The target is an ester cyclase from Thermosporothrix, with the sequence: MSSKAVVSQLVEAWNADDMVRFYDCFAEQCVFHSLEDFGLPPTLAGYRQIISAFVAGFSERRMTLLELVAQDERVAVLVREEGRHTGPWQGIAPTNKRVQFEEAAFYRLAHGKIVEWRLVANPAQLLHQLHS

The starting design is a 65-residue minibinder, with the sequence: MTKKEKKLIIDDLEASKEVVDYIANEFLKALEEGDKERAKKKGKQLGLAAVVFSLNIERVMRELL

The two are predicted to dock like this:
């Protein structure tokens, strides 16, 4: 399976609310670089925690792939994330607001699994929408 | 409940346990080193991780037991 196809499967699983299939895209020993900024381990356990928190806080989730660049085992994407704030998230009680924000993610693949992940995001964008 | 859904709940519990362990070790290290600013930051992060772990325990109790 091509590196592009694995990332497309990830997006499909997210949009189908199939979290088992979503996490199965990642190797057990995947390195998650961006998590240390949130005090989380750079491991799948840390990733599960931040993803599970978002899933619990937001319903009607949709990831739209805006751009994808792939070369060999590396894939970079720009995505638009959407959801409705229907559960508690980061100490904020549900507001029922719809949110929309963009993120860039960088993946490295080996043996049909994601083995390295890095996120470039602006978390203030989401927080501003919840407070406005 | 399917086997996949049960596995997801158990995996989330296990992941939250691993996160607590990781941050607790960082907290204890900061205390041992006398780094008060880092210890305060890690203590707050540990408190939040413990809440997540507790919520995952409650989810297991509610949905699997």
């Amino acid at each position: 399976m091509s590196s592009k196809a694995v990332v497309s499967q990830l997006v499909e699983a997210w949009n189908a609310d199939d979290m088992v299939r979503f996490y199965d895209c990642f190797a057990e020993q995947c390195v998650f670089h961006s998590l240390e900024d949130f005090g989380l381990p750079p491991t799948l356990a840390g990733y599960r925690q931040i993803i599970s928190a978002f899933v619990a806080g937001f319903s009607e989730r949709r990831m739209t792939l805006l751009e994808l660049v792939a070369q060999d085992e590396r894939v970079a994407v720009l995505v638009r994330e959407e959801g409705r704030h229907t559960g508690p998230w980061q100490g904020i009680a549900p507001t029922n607001k719809r949110v929309q924000f963009e993120e860039a993610a960088f993946y490295r693949l080996a043996h049909g699994k994601i083995v390295e992940w890095r996120l470039v995001a602006n978390p203030a964008q989401l927080l501003h929408q919840l407070h406005s | 409940m399917t086997k996949k859904e049960k596995k997801l709940i158990i995996d989330d519990l296990e992941a939250s346990k691993e996160v607590v362990d990781y941050i607790a070790n960082e907290f204890l290290k900061a205390l041992e080193e006398g780094d008060k600013e880092r210890a305060k930051k890690k203590g707050k992060q540990l408190g939040l991780a413990a809440v997540v772990f507790s919520l995952n325990i409650e989810r297991v109790m509610r949905e699997l037991l």

The site combines helices and loops. On the target, Met19, Val20 and Tyr23 form a hydrophobic patch, a loop runs from Gly39 to Thr43, and the following helix presents Ala45, Arg48, Gln49, Ser52, Ala53 and Ala56. Every structure and binding outcome described here is computed rather than measured. Residues belong to the binder unless identified as the target's.

Helix 1 of the binder supplies most of the starting interface. Lys4 and Leu8 cover the hydrophobic patch, Asp11 and Asp12 form salt bridges with target Arg48, and Ala15, Glu18 and Val19 gather around target Ala45. Tyr22 rests on target Pro41, while Val52 on helix 2 meets target Gln49.

Step 1 introduces F27M+V60A, and predicted binding is much stronger. Neither position touches the target consistently, before or after. Elsewhere, Leu48 gains contact with target Gln90 and Val52 with target Ala53, while Asp11 loses its packing against target Arg48 and Asp12 its hydrogen bond to target Ser52. Less bulky side chains may let the helices settle differently, though neither substitution can be credited alone. This variant becomes the parent sequence, the best so far and the basis for the next comparison.

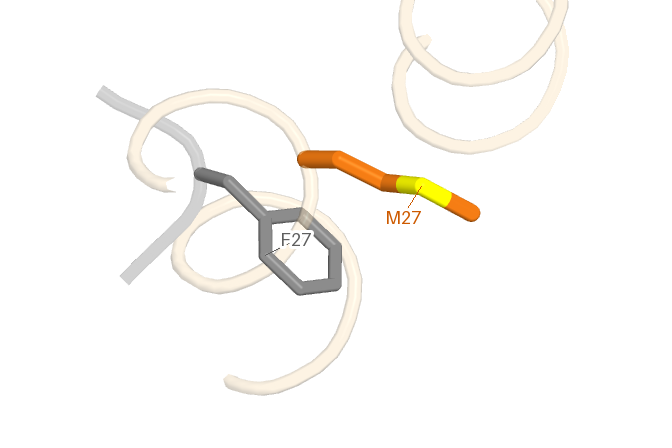
F27M, with no target residue near enough to draw; close-ups show old side chains in gray, new ones in orange and target residues in blue. In every panel, a dashed line is a polar contact in that particular model; the text goes by what most predictions agree on, which may be fewer bonds.

Step 2 tries Y22M+K42Y+A49L, and predicted affinity falls sharply. In the parent sequence, Tyr22 lies against target Pro41, while Lys42 and Ala49 only graze target Gly39 and Gln49, respectively. The variant cannot be placed reliably on the target. Aromatic rings stack well on proline, so losing the tyrosine is one plausible cause. The parent sequence stays.

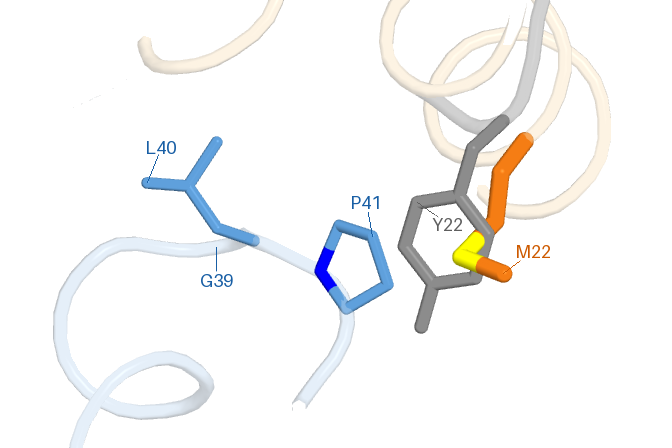
Y22M beside target Gly39, Leu40 and Pro41.

In step 3, K41L+L55M is predicted to be advantageous. Leu55 hardly reaches target Ala56, whereas the longer, flexible methionine settles against it. Position 41 has no lasting target contact as lysine or leucine, but it could act through the binder's own structure, so the new contact need not be the cause. Both substitutions are carried forward.

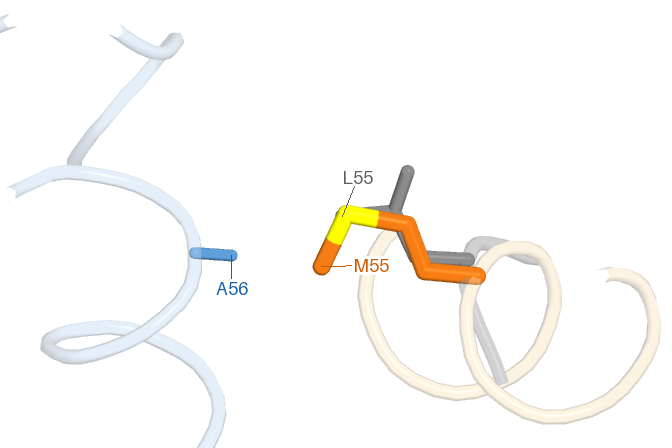
L55M next to target Ala56.

With A15Y+I23L in step 4, predicted binding is far weaker. Ala15 fits against target Ala45 and Arg48, and Ile23 brushes target Gly39 and Leu40. No dependable complex emerges for the variant, which is discarded. A tyrosine ring probably cannot fit where alanine's methyl group sits so close to the target helix.

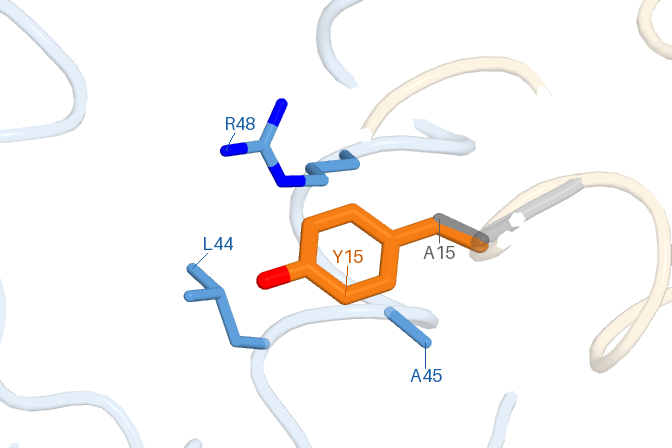
A15Y laid onto the parent sequence's pose, with target Leu44, Ala45 and Arg48.

Step 5 makes K42L+V52N, and predicted affinity decreases greatly. Asn52 hydrogen-bonds to target Gln49 and Ser52 but gives up valine's contact with target Ala53. Leu42 now rests against target Gly39, and Leu41 and Gln45 against target Phe38. Added contacts do not guarantee a gain: an amide must shed water to enter an interface, and its hydrogen bonds may not repay that cost. Neither substitution is kept.

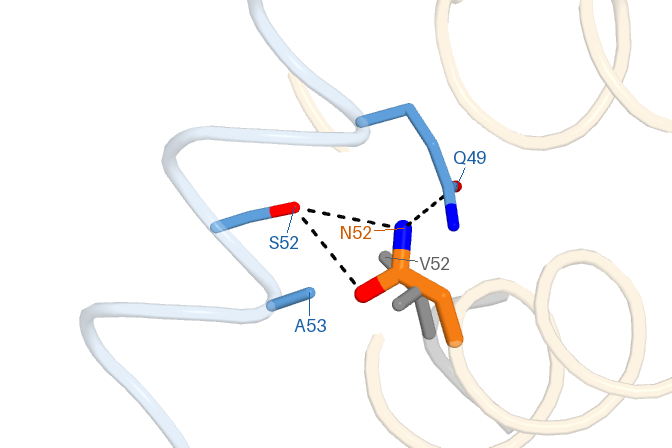
V52N among target Gln49, Ser52 and Ala53.

E5Q+A15H+L48S, in step 6, is expected to reduce affinity markedly. His15 keeps alanine's contacts and adds a hydrogen bond to target Arg48, but the salt bridge from Asp11 to that arginine disappears. Ser48 only skims target Gln90, where leucine sat snugly, and position 5 remains at the fringe of target Val20. Either the disturbed salt bridge or the lost packing could be responsible, and the parent sequence is retained.

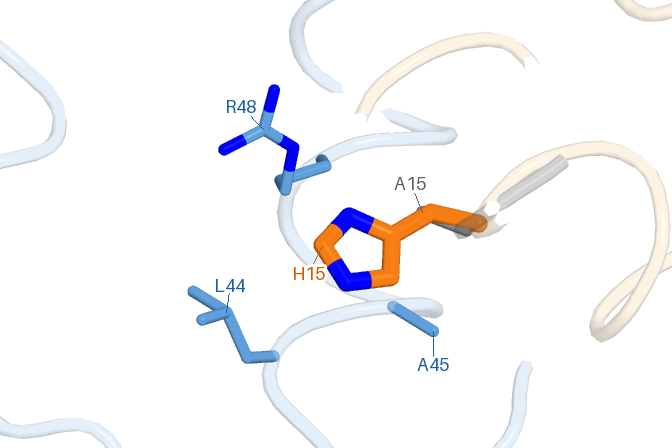
A15H with target Leu44, Ala45 and Arg48.

In step 7, K4E+E5V is predicted to be tolerated, with essentially no change in affinity. Glu4 leans on target Val20 as lysine did, and Val5 is as marginal there as glutamate was. The contact at position 4 seems to use the side chain's carbon stem more than its charge. With no gain, the pair is not adopted.

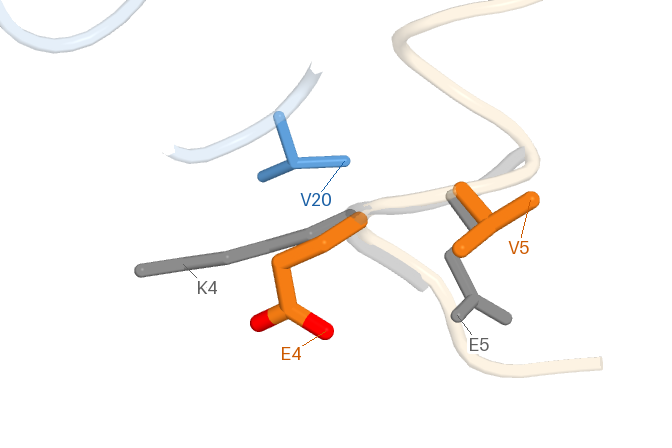
K4E+E5V near target Val20.

Step 8 brings Y22N+Q45Y, and predicted affinity falls steeply. The substitutions remove the ring that covers target Pro41 and add one where Gln45 lightly touches target Phe38 and Gly39. The variant has no trustworthy bound arrangement and is dropped. As in step 2, the loss of Tyr22 is a reasonable suspect.

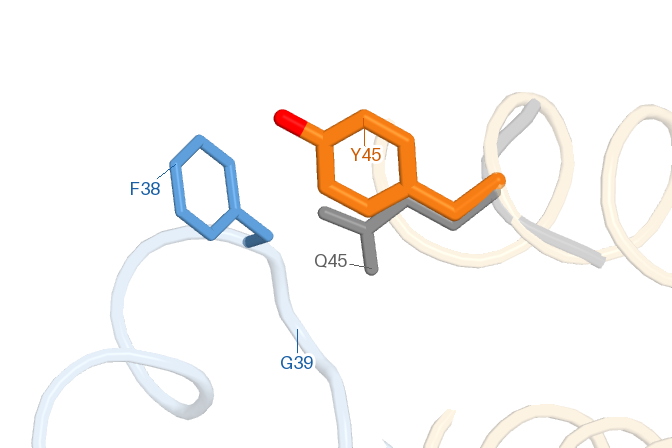
Q45Y superimposed on the parent sequence's pose, beside target Phe38 and Gly39.

Y22H+L48I, in step 9, is predicted to be severely damaging. The original residues contact target Pro41 and Gln90, respectively, and their replacements leave the binder's placement uncertain. Both changes look conservative, but histidine is smaller and more polar than tyrosine, and isoleucine branches closer to the backbone than leucine. Either difference may spoil the fit, and the parent sequence stands.

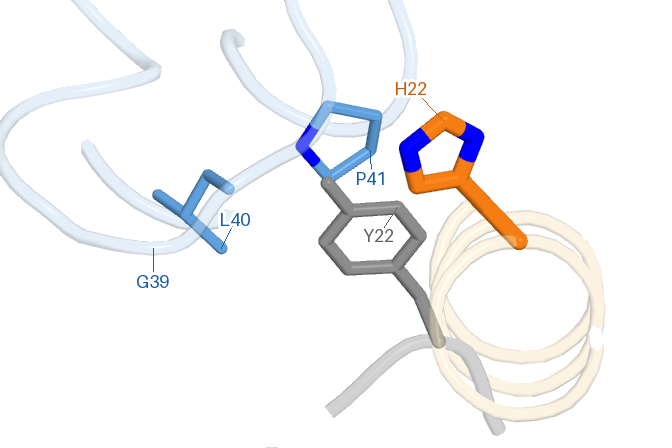
Y22H alongside target Gly39, Leu40 and Pro41.

Step 10 combines K4E+V19L+V52T, and predicted binding is much weaker. Val19 nestles among target Pro41, Ala45 and Gln49, and Val52 against target Gln49 and Ala53, but the variant yields no reliable complex. Since K4E was tolerated in step 7, suspicion falls on the valine replacements: leucine may crowd position 19, and threonine puts a hydroxyl in place of a methyl group. The variant is set aside.

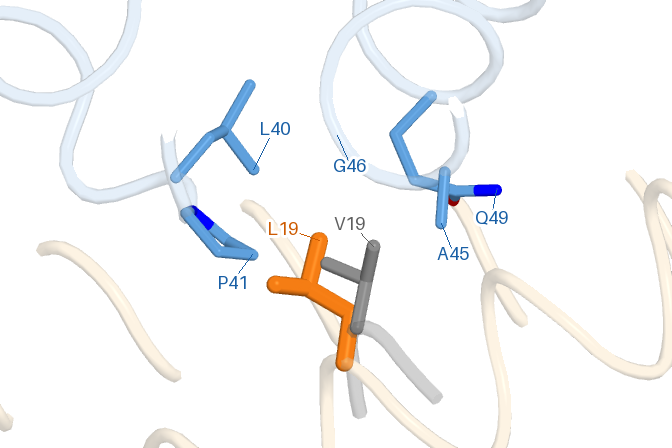
V19L amid target Leu40, Pro41, Ala45, Gly46 and Gln49.

After E18V+K42R in step 11, predicted affinity is about the same. Val18 sits more closely against target Ala45 than glutamate does, while Arg42, like lysine, scarcely reaches target Gly39. Position 18 apparently accepts a nonpolar side chain, though the closer contact brings no evident benefit. The parent sequence is unchanged.

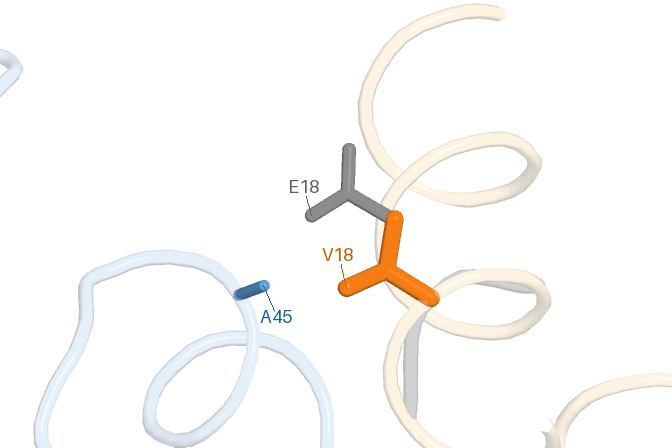
E18V next to target Ala45.

Step 12 tests D12S+Y22L, which is expected to reduce affinity greatly. Serine cannot reproduce the salt bridge from Asp12 to target Arg48, and leucine lacks the flat face that Tyr22 offers target Pro41. No convincing bound structure results, and the pair is rejected. Methionine, asparagine, histidine and leucine at position 22 now share this outcome, although always alongside other substitutions.

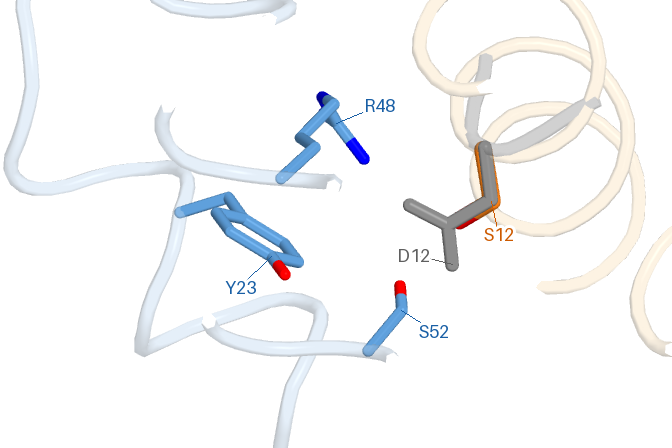
D12S laid onto the parent sequence's pose, with target Tyr23, Arg48 and Ser52.

With I23F+A49N in step 13, predicted affinity decreases sharply. Ile23 makes only glancing contact with target Gly39 and Leu40, as does Ala49 with target Gln49. Light contact need not mean spare room, and the larger replacements may crowd the interface or the binder's own helices. The modelled complex is too uncertain to confirm this, and neither is kept.

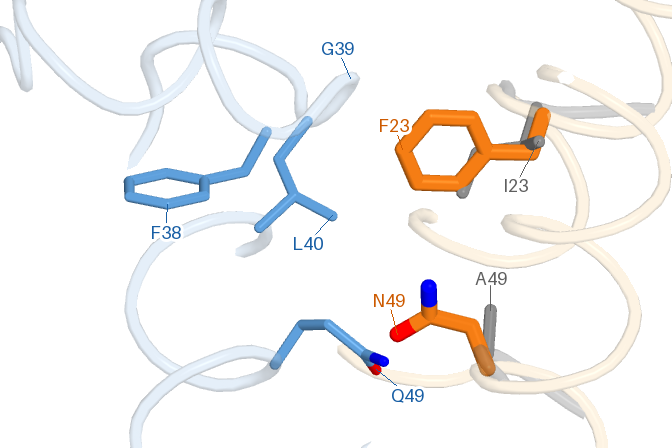
I23F+A49N overlaid on the parent sequence's pose, near target Phe38, Gly39, Leu40 and Gln49.

Step 14 introduces E26P+A50S+M55I, and predicted affinity rises. Positions 26 and 50 make no persistent target contact in either form, and Ile55 touches target Ala56 less than methionine did. The contacts therefore do not explain the gain. Proline can bend or end a helix, so an adjustment of the binder's shape is one possibility. All three substitutions enter the parent sequence.

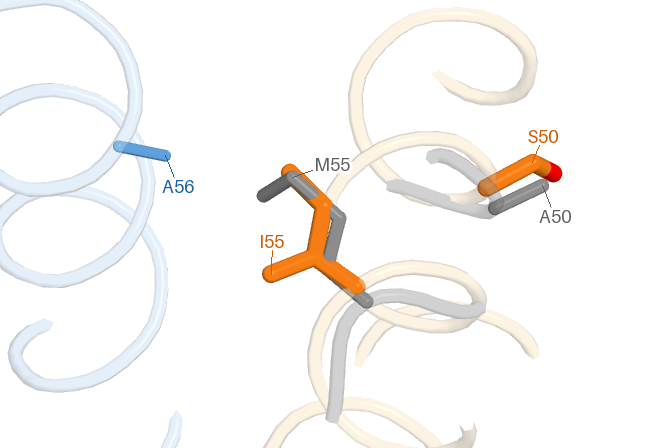
M55I+A50S, shown with target Ala56.

In step 15, K4W+K42N+Q45H makes predicted binding weaker. Trp4 keeps the contact with target Val20, Asn42 loses lysine's faint touch on target Gly39, and His45 lies more fully against target Phe38 and Gly39 than glutamine did. These contacts reveal no clear cause, and the variant is not carried forward.

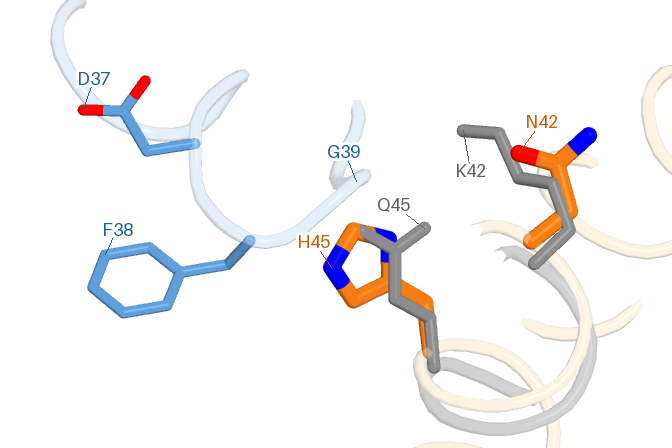
Q45H+K42N beside target Asp37, Phe38 and Gly39.

L48R+V52N, in step 16, is predicted to be highly damaging. The new arginine stays against target Gln90 and adds hydrogen bonding to it, including to its backbone. Asn52 still meets target Gln49 but loses target Ala53, and Val19 separates from target Ala45. As in step 5, new polar contacts seem a poor exchange for nonpolar packing. The parent sequence remains.

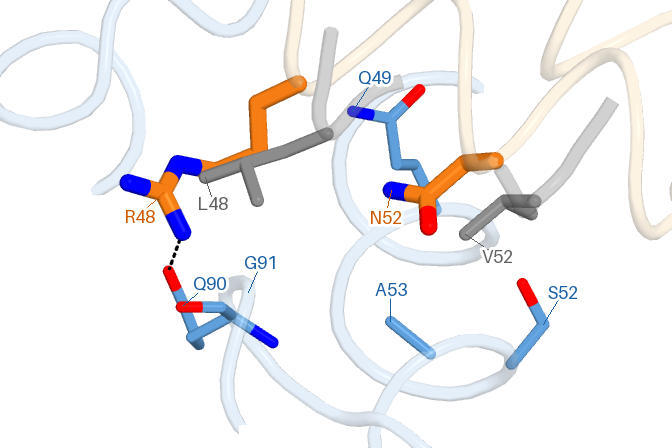
V52N+L48R with target Gln49, Ser52, Ala53, Gln90 and Gly91.

Step 17 makes D12E+A49L, and predicted affinity decreases. The longer Glu12 preserves the salt bridge, lies along target Arg48 and hydrogen-bonds to target Tyr23 and Ser52. Leu49 presses against target Leu40 and Gln49, and Ser16 gains a hydrogen bond to that glutamine. However, Glu18 loses its packing with target Ala45, and Val52 with target Gln49. The added bulk may displace existing contacts, and the pair is dropped.

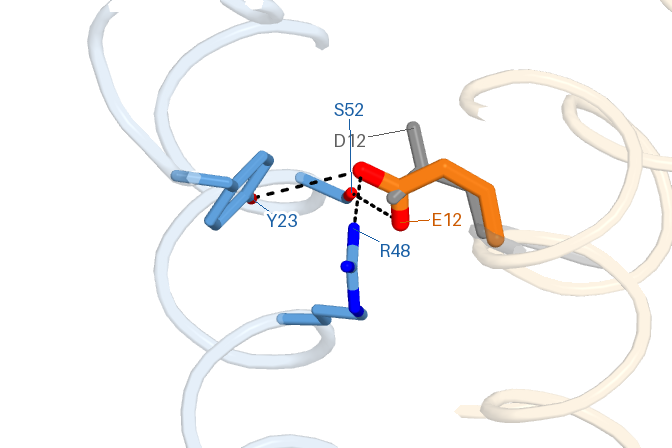
D12E among target Tyr23, Arg48 and Ser52.

With A15G+E18D in step 18, predicted binding is far weaker. In the current parent sequence, Ala15 fits against target Ala45 and Arg48, and Glu18 against target Ala45. The shorter replacements merely brush that alanine. Glycine and aspartate also favor helices less, so both packing and helix stability may suffer. Neither is retained.

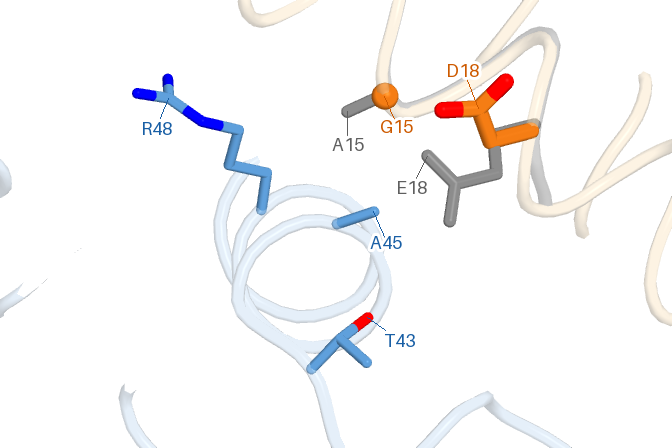
A15G+E18D near target Thr43, Ala45 and Arg48.

Step 19 tries D11Y+D12K+V52Q, and predicted affinity falls greatly. The aspartates that pair with target Arg48 are removed, one for a positive charge likely to repel it, and a polar glutamine replaces the valine beside target Gln49 and Ala53. Any of these could explain why the binder finds no well-defined position. The variant is discarded.

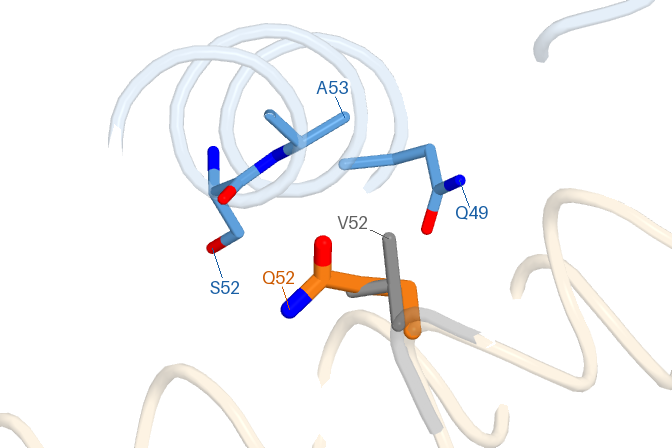
V52Q placed on the parent sequence's pose, with target Gln49, Ser52 and Ala53.

The best design overall is the parent sequence from step 14, which carries E26P+F27M+K41L+A50S+L55I+V60A relative to the start. Its predicted binding is much stronger than the starting design's, and its interface is modelled with confidence.

Its sequence is: MTKKEKKLIIDDLEASKEVVDYIANPMLKALEEGDKERAKLKGKQLGLASVVFSINIERAMRELL

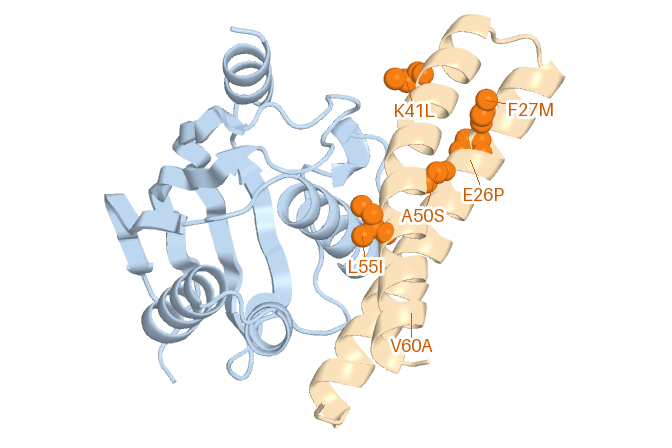
The final complex, with the target in pale blue, the binder in pale orange and side chains that differ from the start as orange spheres.

Against this target, the predictions favor a binder that preserves the contact face of helix 1, though substitutions were always made in groups and each position's preference is an inference. Leu8 provides a hydrophobic side chain for target Met19, Val20 and Tyr23, and Asp11 and Asp12 provide negative charge for target Arg48. Position 15 appears to need alanine, which reaches the target helix without crowding it, and position 19 a compact nonpolar residue such as valine. Position 22 favors tyrosine, whose ring covers target Gly39, Leu40 and Pro41 in the final model. On helix 2, nonpolar packing is preferred, from Leu48 against target Gln90 and from Val52 against target Gln49 and Ala53. Positions 4, 5, 18 and 42 allow some variation.

The predictions disfavor removing Tyr22 or the acidic pair, changing the size of Ala15, enlarging positions 19, 23 or 49, and making positions 48 or 52 polar, even when new hydrogen bonds appear. They favor keeping these central contacts and varying residues at or beyond the edge of the interface, where all the retained substitutions lie.